The chemical problem at this site is how to cover a helical surface on which hydrocarbon and aromatic side chains lie among acids, bases and amides. A binder that buries the former must also accommodate the latter. The target is a DUF1507 family protein from Bacillaceae, and the binder is an antibody Fv. All structures and binding effects described here are predicted by computation, and none is measured.

Target sequence: MEEANVGIKARALNLLRNEANKIEYLLIVQKEKMEVPTRPMYEEILNTHIFGLSKTIDFVIRLKLVSESEGKEILLELERKLYKHINVS

Starting antibody: VH: QVQLVESGGGSVQPGRSLRLSCEASGFTFSFSGMHWVRQPPGKGLEWVSSIGPFLDITAYADSVKGRFTISRDNARNSLYLQMNSLRLEDTAFYYCAKVRSPLSIPPMDLDYWGQGTLVTVSS VL: QSVLTQPPSASGTPGQRVTISCSGSSSNTDDLLVYWYQQLPGTAPKLLIYRNNNRPSGVPDRFSGSRSGTSASLAISGLRSEDEADYYCAARDLDSDLTAVFGTGTKVTVL

The two are predicted to dock like this:
């Protein structure tokens, strides 16, 4: 039981990181396709995908599959990466 | 029209508590990061705390960590700062401010500020 | 927590160019995003420059920002009497406990 719980936690974290990685990739691809990206479009992408990831993380935390700090760190890791890509303009 | 209105300031003795409120309007509050910034009279700006729009991700200046708690109520468009164990050096004007982006680590592009509320801590 | 150091004062006559430095002590240069604020006497601060060198709508183009390494600079060209104010830089540290900091502040005097 404890080994299965550890394995489930590791799998949950990996799935959340994969979702975060998809968001990062989407924002890189969108930036490269748009020579002059507009502010409203960029904000819409951020709102939609960051909000969605945050809801998925909240759900996994409420199921007690990961701790609150572990779930929050997934979002923080993504946003640290986004800062580098967003603010190079 | 974006508006931020702070309230809850006043005079208190050291060791006491105050709760500041910031009422927001004119933007989608639930998608905005928020900051508290203070300024002692006649002195410079000091960042106090921030809260992101998602997962209640918060950060605090070292000088207030453990004593102050930032929170938000999206249903009421309200930001709060609970200030416990107040010290003389907490005397300042307290501003709330909003950022442009929805990041849970809010950037420092504080594009709208309130007018501030004065907190005086004295014996 | 990081410190952003500014000169305490700067001055010029109308029409001159004034520059204000903002120096970090521990920030990573590749990730540094610097913001500038103007505070007129008796008012709340106003965002003047965001993300190193961008101006919000309504900020005159005689205000400009730049960054080199761990240092940032605000330039005010064509100095006017209404520019007499306090100026602050700001940044957020993304590598530790997510703290933010304002610079020590610069009082600009128009002679």
């Amino acid at each position: 039981m404890e080994e299965a719980n550890v394995g489930i936690k590791a799998r949950a974290l990996n799935l959340l990181r994969n979702e975060a990685n998809k968001i990062e990739y989407l924002l890189i691809v969108q930036k490269e396709k748009m020579e002059v990206p507009t502010r409203p479009m960029y904000e819409e992408i951020l709102n939609t995908h960051i909000f969605g990831l945050s809801k998925t993380i909240d759900f996994v935390i409420r199921l007690k599959l990961v701790s609150e700090s572990e779930g929050k760190e997934i979002l923080l890791e993504l946003e640290r990466k986004l800062y580098k890509h967003i603010n190079v303009s | 029209q974006v508006q931020l209105v702070e309230s809850g300031g006043g005079s208190v003795q050291p060791g006491r508590s105050l709760r500041l409120s910031c009422e927001a309007s004119g933007f989608t509050f639930s998608f905005s990061g928020m900051h508290w910034v203070r300024q002692p009279p006649g002195k410079g700006l000091e960042w106090v705390s921030s809260i992101g729009p998602f997962l209640d991700i918060t950060a605090y200046a070292d000088s207030v960590k453990g004593r102050f708690t930032i929170s938000r109520d999206n249903a009421r468009n309200s930001l709060y700062l609970q200030m416990n164990s107040l010290r003389l050096e907490d005397t300042a004007f307290y501003y709330c401010a909003k950022v442009r982006s929805p990041l849970s680590i809010p950037p420092m592009d504080l594009d709208y500020w309130g007018q501030g509320t004065l907190v005086t801590v004295s014996s | 927590q990081s410190v952003l150091t500014q000169p305490p004062s700067a001055s010029g006559t109308p029409g001159q160019r004034v520059t204000i430095s903002c120096s970090g002590s521990s920030s990573n240069t590749d990730d540094l995003l610097v913001y500038w604020y103007q505070q007129l006497p008796g008012t709340a601060p106003k965002l003047l420059i965001y993300r190193n060198n961008n101006r919000p709508s309504g900020v005159p183009d005689r205000f400009s920002g730049s960054r080199s390494g761990t240092s940032a600079s605000l330039a005010i060209s064509g100095l006017r009497s209404e520019d007499e104010a306090d100026y602050y830089c700001a940044a957020r540290d993304l590598d530790s406990d997510l703290t933010a900091v304002f610079g020590t502040g610069t009082k600009v005097t128009v002679l």

Antibody residues are marked HC (heavy chain) or LC (light chain) and numbered sequentially along each chain; unmarked residues belong to the target. Each design is made from the template, the best design so far, and compared with it.

## Design 1: HC 105 and LC 32

The substitutions are HC isoleucine 105 to phenylalanine and LC leucine 32 to aspartate. The isoleucine rests against Leu76 and Tyr83, and its backbone hydrogen-bonds to Glu79 and Tyr83. The leucine has no lasting target contact.

Predicted binding is reduced, and the starting antibody remains the template. HC Phe105 touches Leu76 and Glu79 but lacks those hydrogen bonds, suggesting that this loop accommodates the ring poorly. LC Asp32 makes no stable contact.

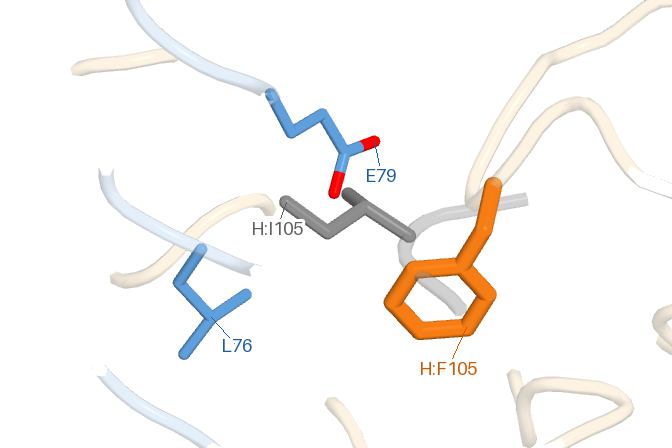
HC isoleucine 105 to phenylalanine near Leu76 and Glu79, with the old binder laid onto the new pose (old side chain gray, new orange, target residues blue). Only one of the repeated predictions is pictured each time, with dashes for its possible hydrogen bonds; the text goes by what most predictions agree on, which may be fewer bonds.

## Design 2: HC 31 and 54

HC phenylalanine 31 to histidine accompanies HC phenylalanine 54 to tyrosine. Both original rings touch Phe51, and the second also covers Ile50 and Ser54.

With predicted binding improved, this becomes the template. HC Tyr54 keeps the packing and adds a hydrogen bond to Asn47, while HC His31 grazes Asn47 and Phe51. Polar rings plausibly suit an amide beside a hydrophobic patch, though neither substitution can be credited alone.

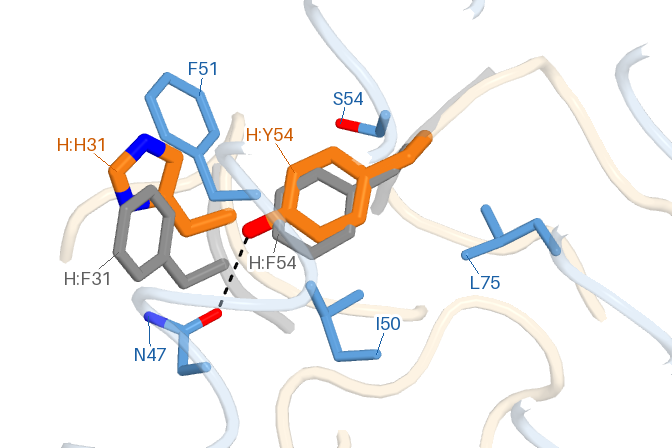
HC phenylalanine 54 to tyrosine and phenylalanine 31 to histidine, with Asn47, Ile50, Phe51 and Ser54.

## Design 3: HC 104 and 105

This design changes HC serine 104 to glutamine and HC isoleucine 105 to phenylalanine. The serine touches Leu75 and hydrogen-bonds to Glu79; the isoleucine lies against Leu76, Glu79 and Tyr83.

The pair is dropped, as predicted binding is reduced. HC Gln104 meets Leu75 and Glu79, but HC Phe105 retains only a backbone bond to Glu79, and HC Pro107 leaves Tyr83. Poorer coverage of Tyr83 may be responsible.

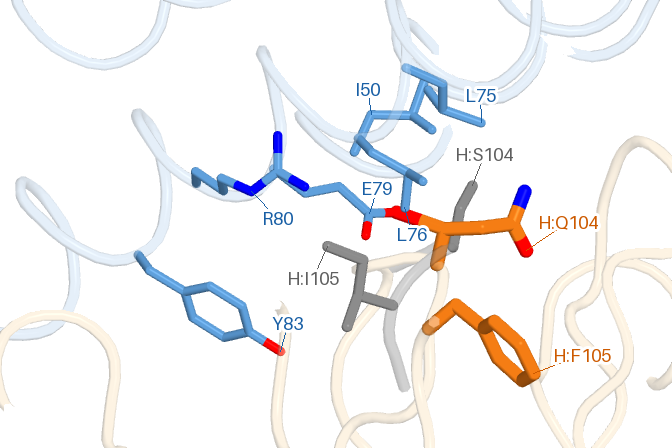
HC isoleucine 105 to phenylalanine and serine 104 to glutamine, with Leu75, Leu76, Glu79 and Tyr83.

## Design 4: HC 54 and 55

HC tyrosine 54 to glutamate is paired with HC leucine 55 to valine. The tyrosine engages Asn47, Ile50, Phe51 and Ser54. The leucine sits among Ile57, Asp58, Lys72 and Leu75, its backbone bonded to Lys72.

Predicted binding is reduced, so the template stays. The antibody docks differently, with HC Glu54 near the like-charged Glu77 and HC Val55 disengaged. Together the substitutions probably remove too much nonpolar surface to hold the original orientation.

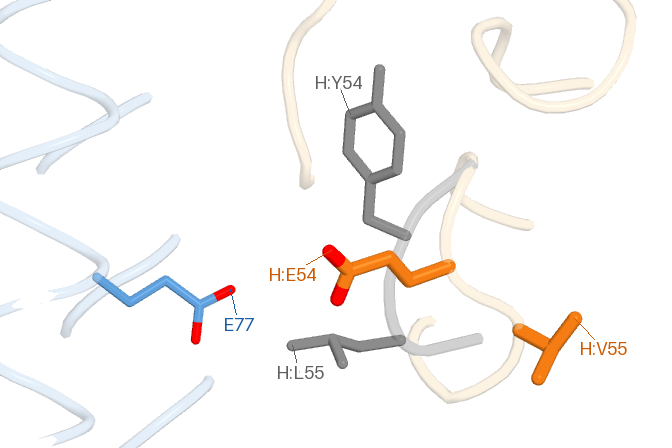
HC tyrosine 54 to glutamate and leucine 55 to valine, with Glu77 and the old binder laid onto the new pose.

## Design 5: HC 54 and LC 51

HC tyrosine 54 to phenylalanine removes the hydroxyl from a partner of Asn47. LC arginine 51 to glutamine neutralizes a residue that touches Ile86 and lies near Arg39.

Neither is kept, because predicted binding is reduced. LC Gln51 still touches Ile86 and now hydrogen-bonds to Arg39, while HC Phe54 loses Asn47 and Ile50. Those losses may matter, but the LC substitution could also bear the cost.

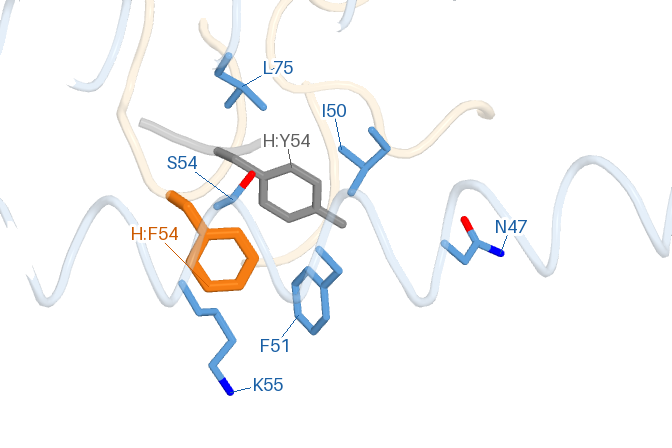
HC tyrosine 54 to phenylalanine beside Asn47, Ile50, Phe51 and Ser54.

## Design 6: HC 55 and LC 51

Here HC leucine 55 to phenylalanine joins LC arginine 51 to threonine. The leucine contacts Ile57, Asp58, Lys72 and Leu75, and the arginine contacts Ile86.

Predicted binding is reduced and the template holds. Both replacements preserve this packing, and HC Phe55 adds Ser54. However, its backbone bond to Lys72 disappears, as does the bond from HC Tyr54 to Asn47. The bulkier ring may displace the loop, although losing the arginine could contribute.

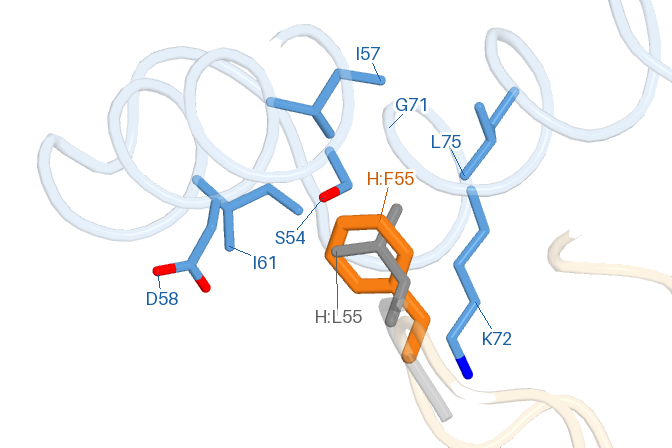
HC leucine 55 to phenylalanine among Ser54, Ile57, Asp58, Lys72 and Leu75.

## Design 7: HC 54, 55, 102 and 106

The HC substitutions are tyrosine 54 to phenylalanine, leucine 55 to valine, proline 102 to threonine and proline 106 to leucine. The tyrosine and leucine cover the surface around Phe51 and Leu75; HC Pro102 touches Asn47, and HC Pro106 brushes Tyr83.

Predicted binding is greatly reduced, and the design is discarded. No reliable docking arrangement emerges, so contacts cannot identify the cause.

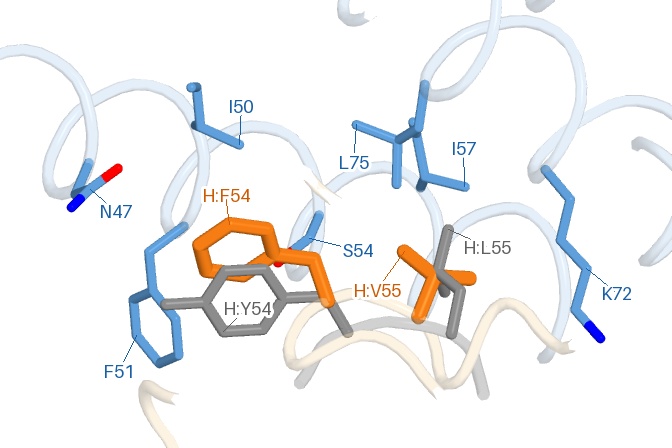
HC leucine 55 to valine and tyrosine 54 to phenylalanine, with Asn47, Phe51, Ile57 and Leu75.

## Design 8: HC 103, 105, 106 and LC 32

HC leucine 103 to glycine, HC isoleucine 105 to phenylalanine and HC proline 106 to leucine come with LC leucine 32 to aspartate. HC Leu103 touches Leu46, Glu79 and Tyr83, and HC Ile105 touches Leu76, Glu79 and Tyr83. The proline only skims Tyr83, and LC Leu32 has no regular partner.

Predicted binding is improved, and all four substitutions enter the template. HC Leu106 now lies against Glu79, Arg80 and Tyr83, whereas HC Gly103 makes only glancing contacts and HC Phe105 none that persists. Hydrogen bonds appear from HC His31 to Asn47 and from LC Tyr35 to Tyr83, although backbone bonds to Lys72 and Glu79 are lost. Adding glycine and removing proline may let the loop settle differently, accommodating a phenylalanine that previously accompanied losses.

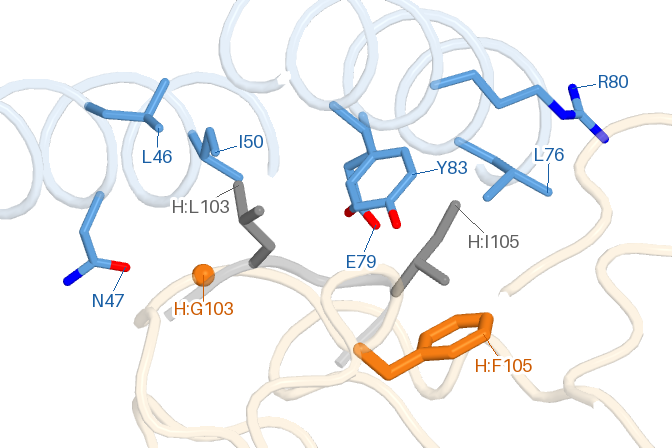
HC isoleucine 105 to phenylalanine and leucine 103 to glycine, with Leu46, Leu76, Glu79 and Tyr83.

## Design 9: HC 104 and 107

The changes are HC serine 104 to glutamine and HC proline 107 to isoleucine. The serine now scarcely reaches Glu79, and the proline rests on Tyr83.

The result is improved predicted binding, and both are carried forward. HC Gln104 lies against Glu79 and HC Ile107 against Tyr83. Elsewhere, the HC Gly103 backbone bonds to Asn47, HC Leu106 reaches Leu76, and LC Asp31 forms a salt bridge with Lys84. A longer side chain and a freer backbone may together give a closer fit.

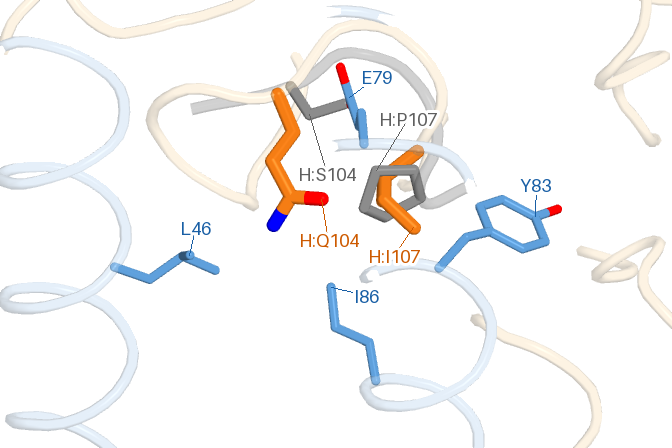
HC serine 104 to glutamine and proline 107 to isoleucine, with Leu46, Glu79, Tyr83 and Ile86.

## Design 10: LC 29 and 30

LC threonine 29 to serine and LC aspartate 30 to glycine alter residues without persistent target contacts.

Predicted binding is essentially unchanged, leaving the template in place. Neither replacement engages the target, which probably explains the tolerance.

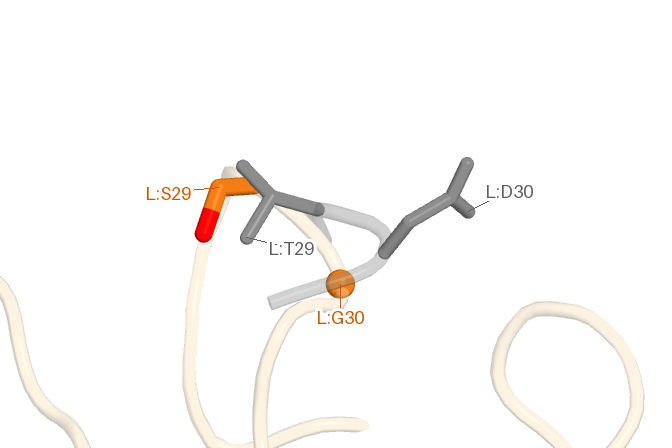
LC aspartate 30 to glycine and threonine 29 to serine, with no target residue close enough to draw.

## Design 11: HC 55 and 100

HC leucine 55 to valine is combined with HC arginine 100 to serine. The leucine touches Ser54, Ile57, Asp58, Lys72 and Leu75, and the arginine forms a salt bridge with Glu43.

Reduced predicted binding rules out the pair. HC Val55 reaches only Lys72 and Leu75, and HC Ser100 finds no partner. Lost packing, the missing salt bridge or both could account for this.

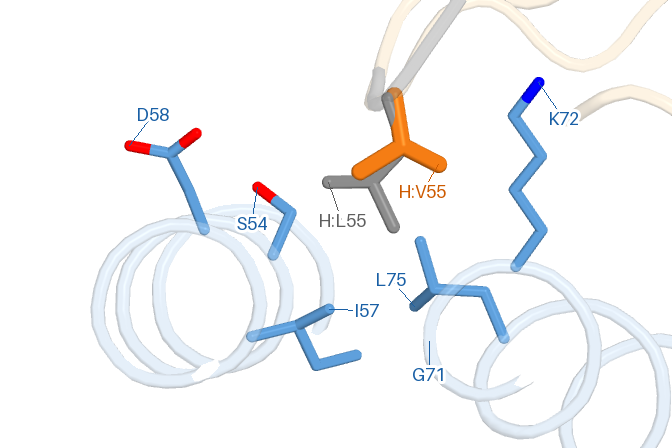
HC leucine 55 to valine among Ser54, Ile57, Asp58, Lys72 and Leu75.

## Design 12: HC 100 and LC 94

HC arginine 100 to lysine replaces the partner of Glu43. LC leucine 94 to threonine replaces a residue that touches Tyr83 and bonds to Arg80 through its backbone.

The template stays, with predicted binding about unchanged. LC Thr94 preserves both contacts. HC Lys100 lacks the salt bridge, and the bridge to Lys84 also goes, suggesting that neither ion pair is essential.

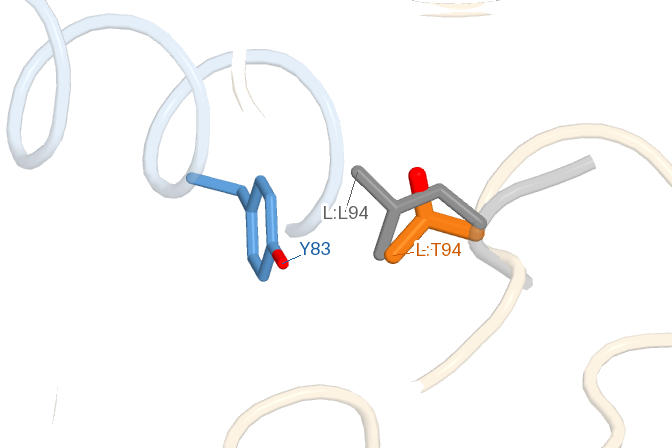
LC leucine 94 to threonine beside Tyr83.

## Design 13: HC 54 and LC 32

HC tyrosine 54 to phenylalanine and LC aspartate 32 to leucine restore starting residues. The tyrosine bonds to Asn47 and covers Ile50, Phe51 and Ser54; the aspartate has no stable contact.

Predicted binding is nearly unchanged, and neither reversion is adopted. LC Leu32 grazes Tyr83. HC Phe54 loses the hydrogen bond but, unlike in design 5, keeps all the packing, while HC His31 settles against Asn47 and Phe51. In this template the hydroxyl appears dispensable.

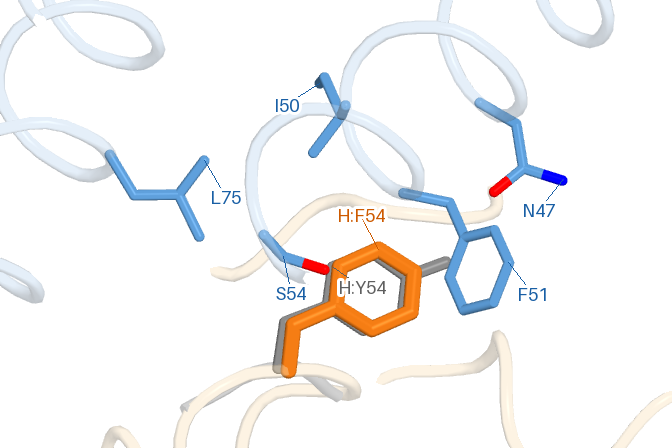
HC tyrosine 54 to phenylalanine, with Asn47, Ile50, Phe51, Ser54 and Leu75.

## Design 14: HC 56, 102, 103 and 104

The HC receives aspartate 56 to glycine, proline 102 to glutamate, glycine 103 to tyrosine and glutamine 104 to serine. In that order, the old residues brush Lys72, touch Asn47, hydrogen-bond to Asn47 and lie against Glu79.

Predicted binding is sharply reduced, so the template is retained. HC Tyr103 lies on Asn47 and Phe51, while HC Tyr54 abandons both for Leu75 and Glu79. HC His31 also loses its Asn47 bond. The new ring may crowd out the established one, although its effect is not isolated.

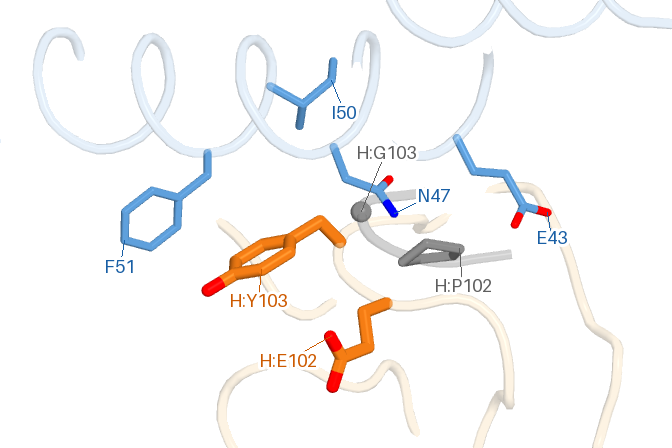
HC glycine 103 to tyrosine and proline 102 to glutamate, with Glu43, Asn47, Ile50 and Phe51.

## Design 15: LC 30 and 53

The substitutions are LC aspartate 30 to glycine and LC asparagine 53 to histidine. Neither original residue consistently meets the target.

They leave predicted binding effectively unchanged and are not kept. The replacements likewise lack partners. HC Leu106 loses Leu76 and the Lys84 salt bridge lapses, apparently at little cost.

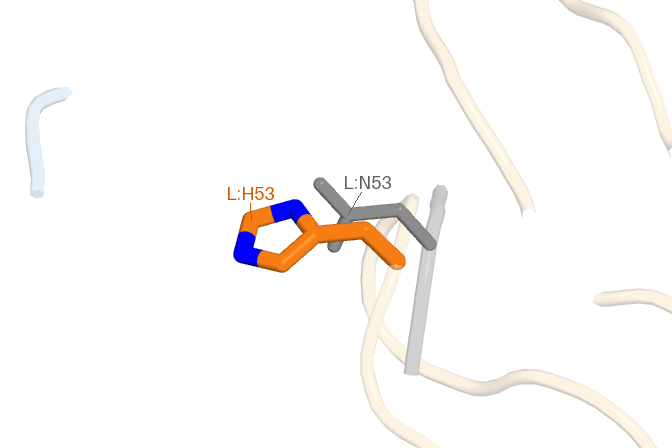
LC asparagine 53 to histidine, with no target residue near enough to show.

## Design 16: HC 55 and LC 32

HC leucine 55 to glutamate accompanies LC aspartate 32 to valine. The leucine nestles among Ser54, Ile57, Asp58, Lys72 and Leu75, whereas the aspartate has no lasting partner.

Predicted binding is strongly reduced, and the template stands. Without a dependable model of the complex, new contacts cannot be assigned. Placing a carboxylate beside hydrophobic residues and Asp58 is a plausible cause.

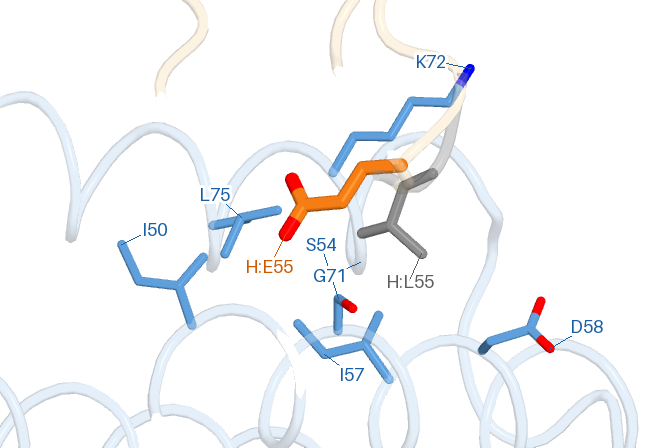
HC leucine 55 to glutamate, laid onto the earlier design's pose, with Ile57, Asp58, Lys72 and Leu75.

## Design 17: HC 33 and 108

HC glycine 33 to serine and HC methionine 108 to lysine replace residues with no sustained target contact.

With predicted binding roughly unchanged, the template is kept. Neither new residue engages the target. LC Leu94 loses Arg80 and Tyr83 while LC Asp97 gains a salt bridge with Arg80, so indirect effects may offset one another.

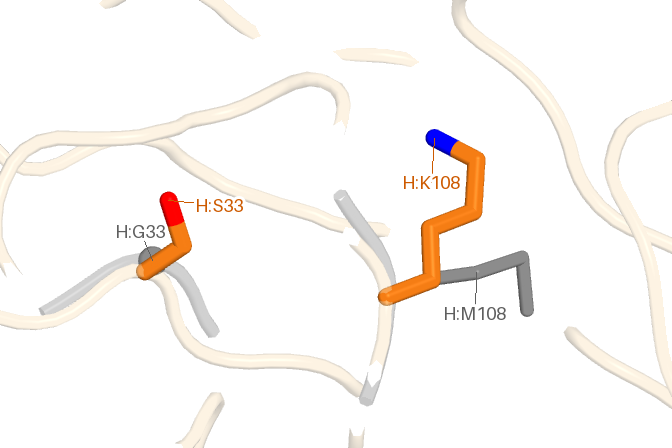
HC glycine 33 to serine and methionine 108 to lysine, with no target residue within drawing range.

## The resulting interface

Design 9 is the best overall, with predicted binding greatly improved over the start and a confidently modelled interface. It carries HC His31, Tyr54, Gly103, Gln104, Phe105, Leu106 and Ile107, together with LC Asp32.

Final antibody: VH: QVQLVESGGGSVQPGRSLRLSCEASGFTFSHSGMHWVRQPPGKGLEWVSSIGPYLDITAYADSVKGRFTISRDNARNSLYLQMNSLRLEDTAFYYCAKVRSPGQFLIMDLDYWGQGTLVTVSS VL: QSVLTQPPSASGTPGQRVTISCSGSSSNTDDDLVYWYQQLPGTAPKLLIYRNNNRPSGVPDRFSGSRSGTSASLAISGLRSEDEADYYCAARDLDSDLTAVFGTGTKVTVL

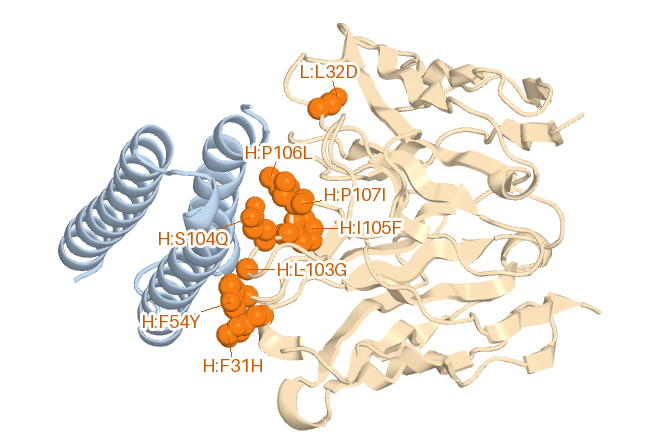
The whole final complex, with the target pale blue, the binder pale orange and side chains that differ from the start as orange spheres.

The predictions favor two areas of packing. In the first, an aromatic ring at HC 54 covers Ile50 and Phe51, and leucine at HC 55 fits between Ile57 and Leu75. At the polar edge, HC His31, HC Tyr54 and the HC Gly103 backbone hydrogen-bond to Asn47. In the second, hydrophobic side chains at HC 105 to 107 cover Leu76 and Tyr83, while their backbone bonds to Glu79. This loop is favored as a combination, with glycine at HC 103, glutamine at HC 104 and the prolines at HC 106 and 107 replaced.

The predictions disfavor designs with glutamate at HC 54 or 55, valine or phenylalanine at HC 55, tyrosine at HC 103, or phenylalanine at HC 105 in a loop that retains HC Leu103 and HC Pro106, although each is tested only alongside other substitutions. Peripheral salt bridges and positions away from the target appear more forgiving than the close nonpolar fit of these two HC loops.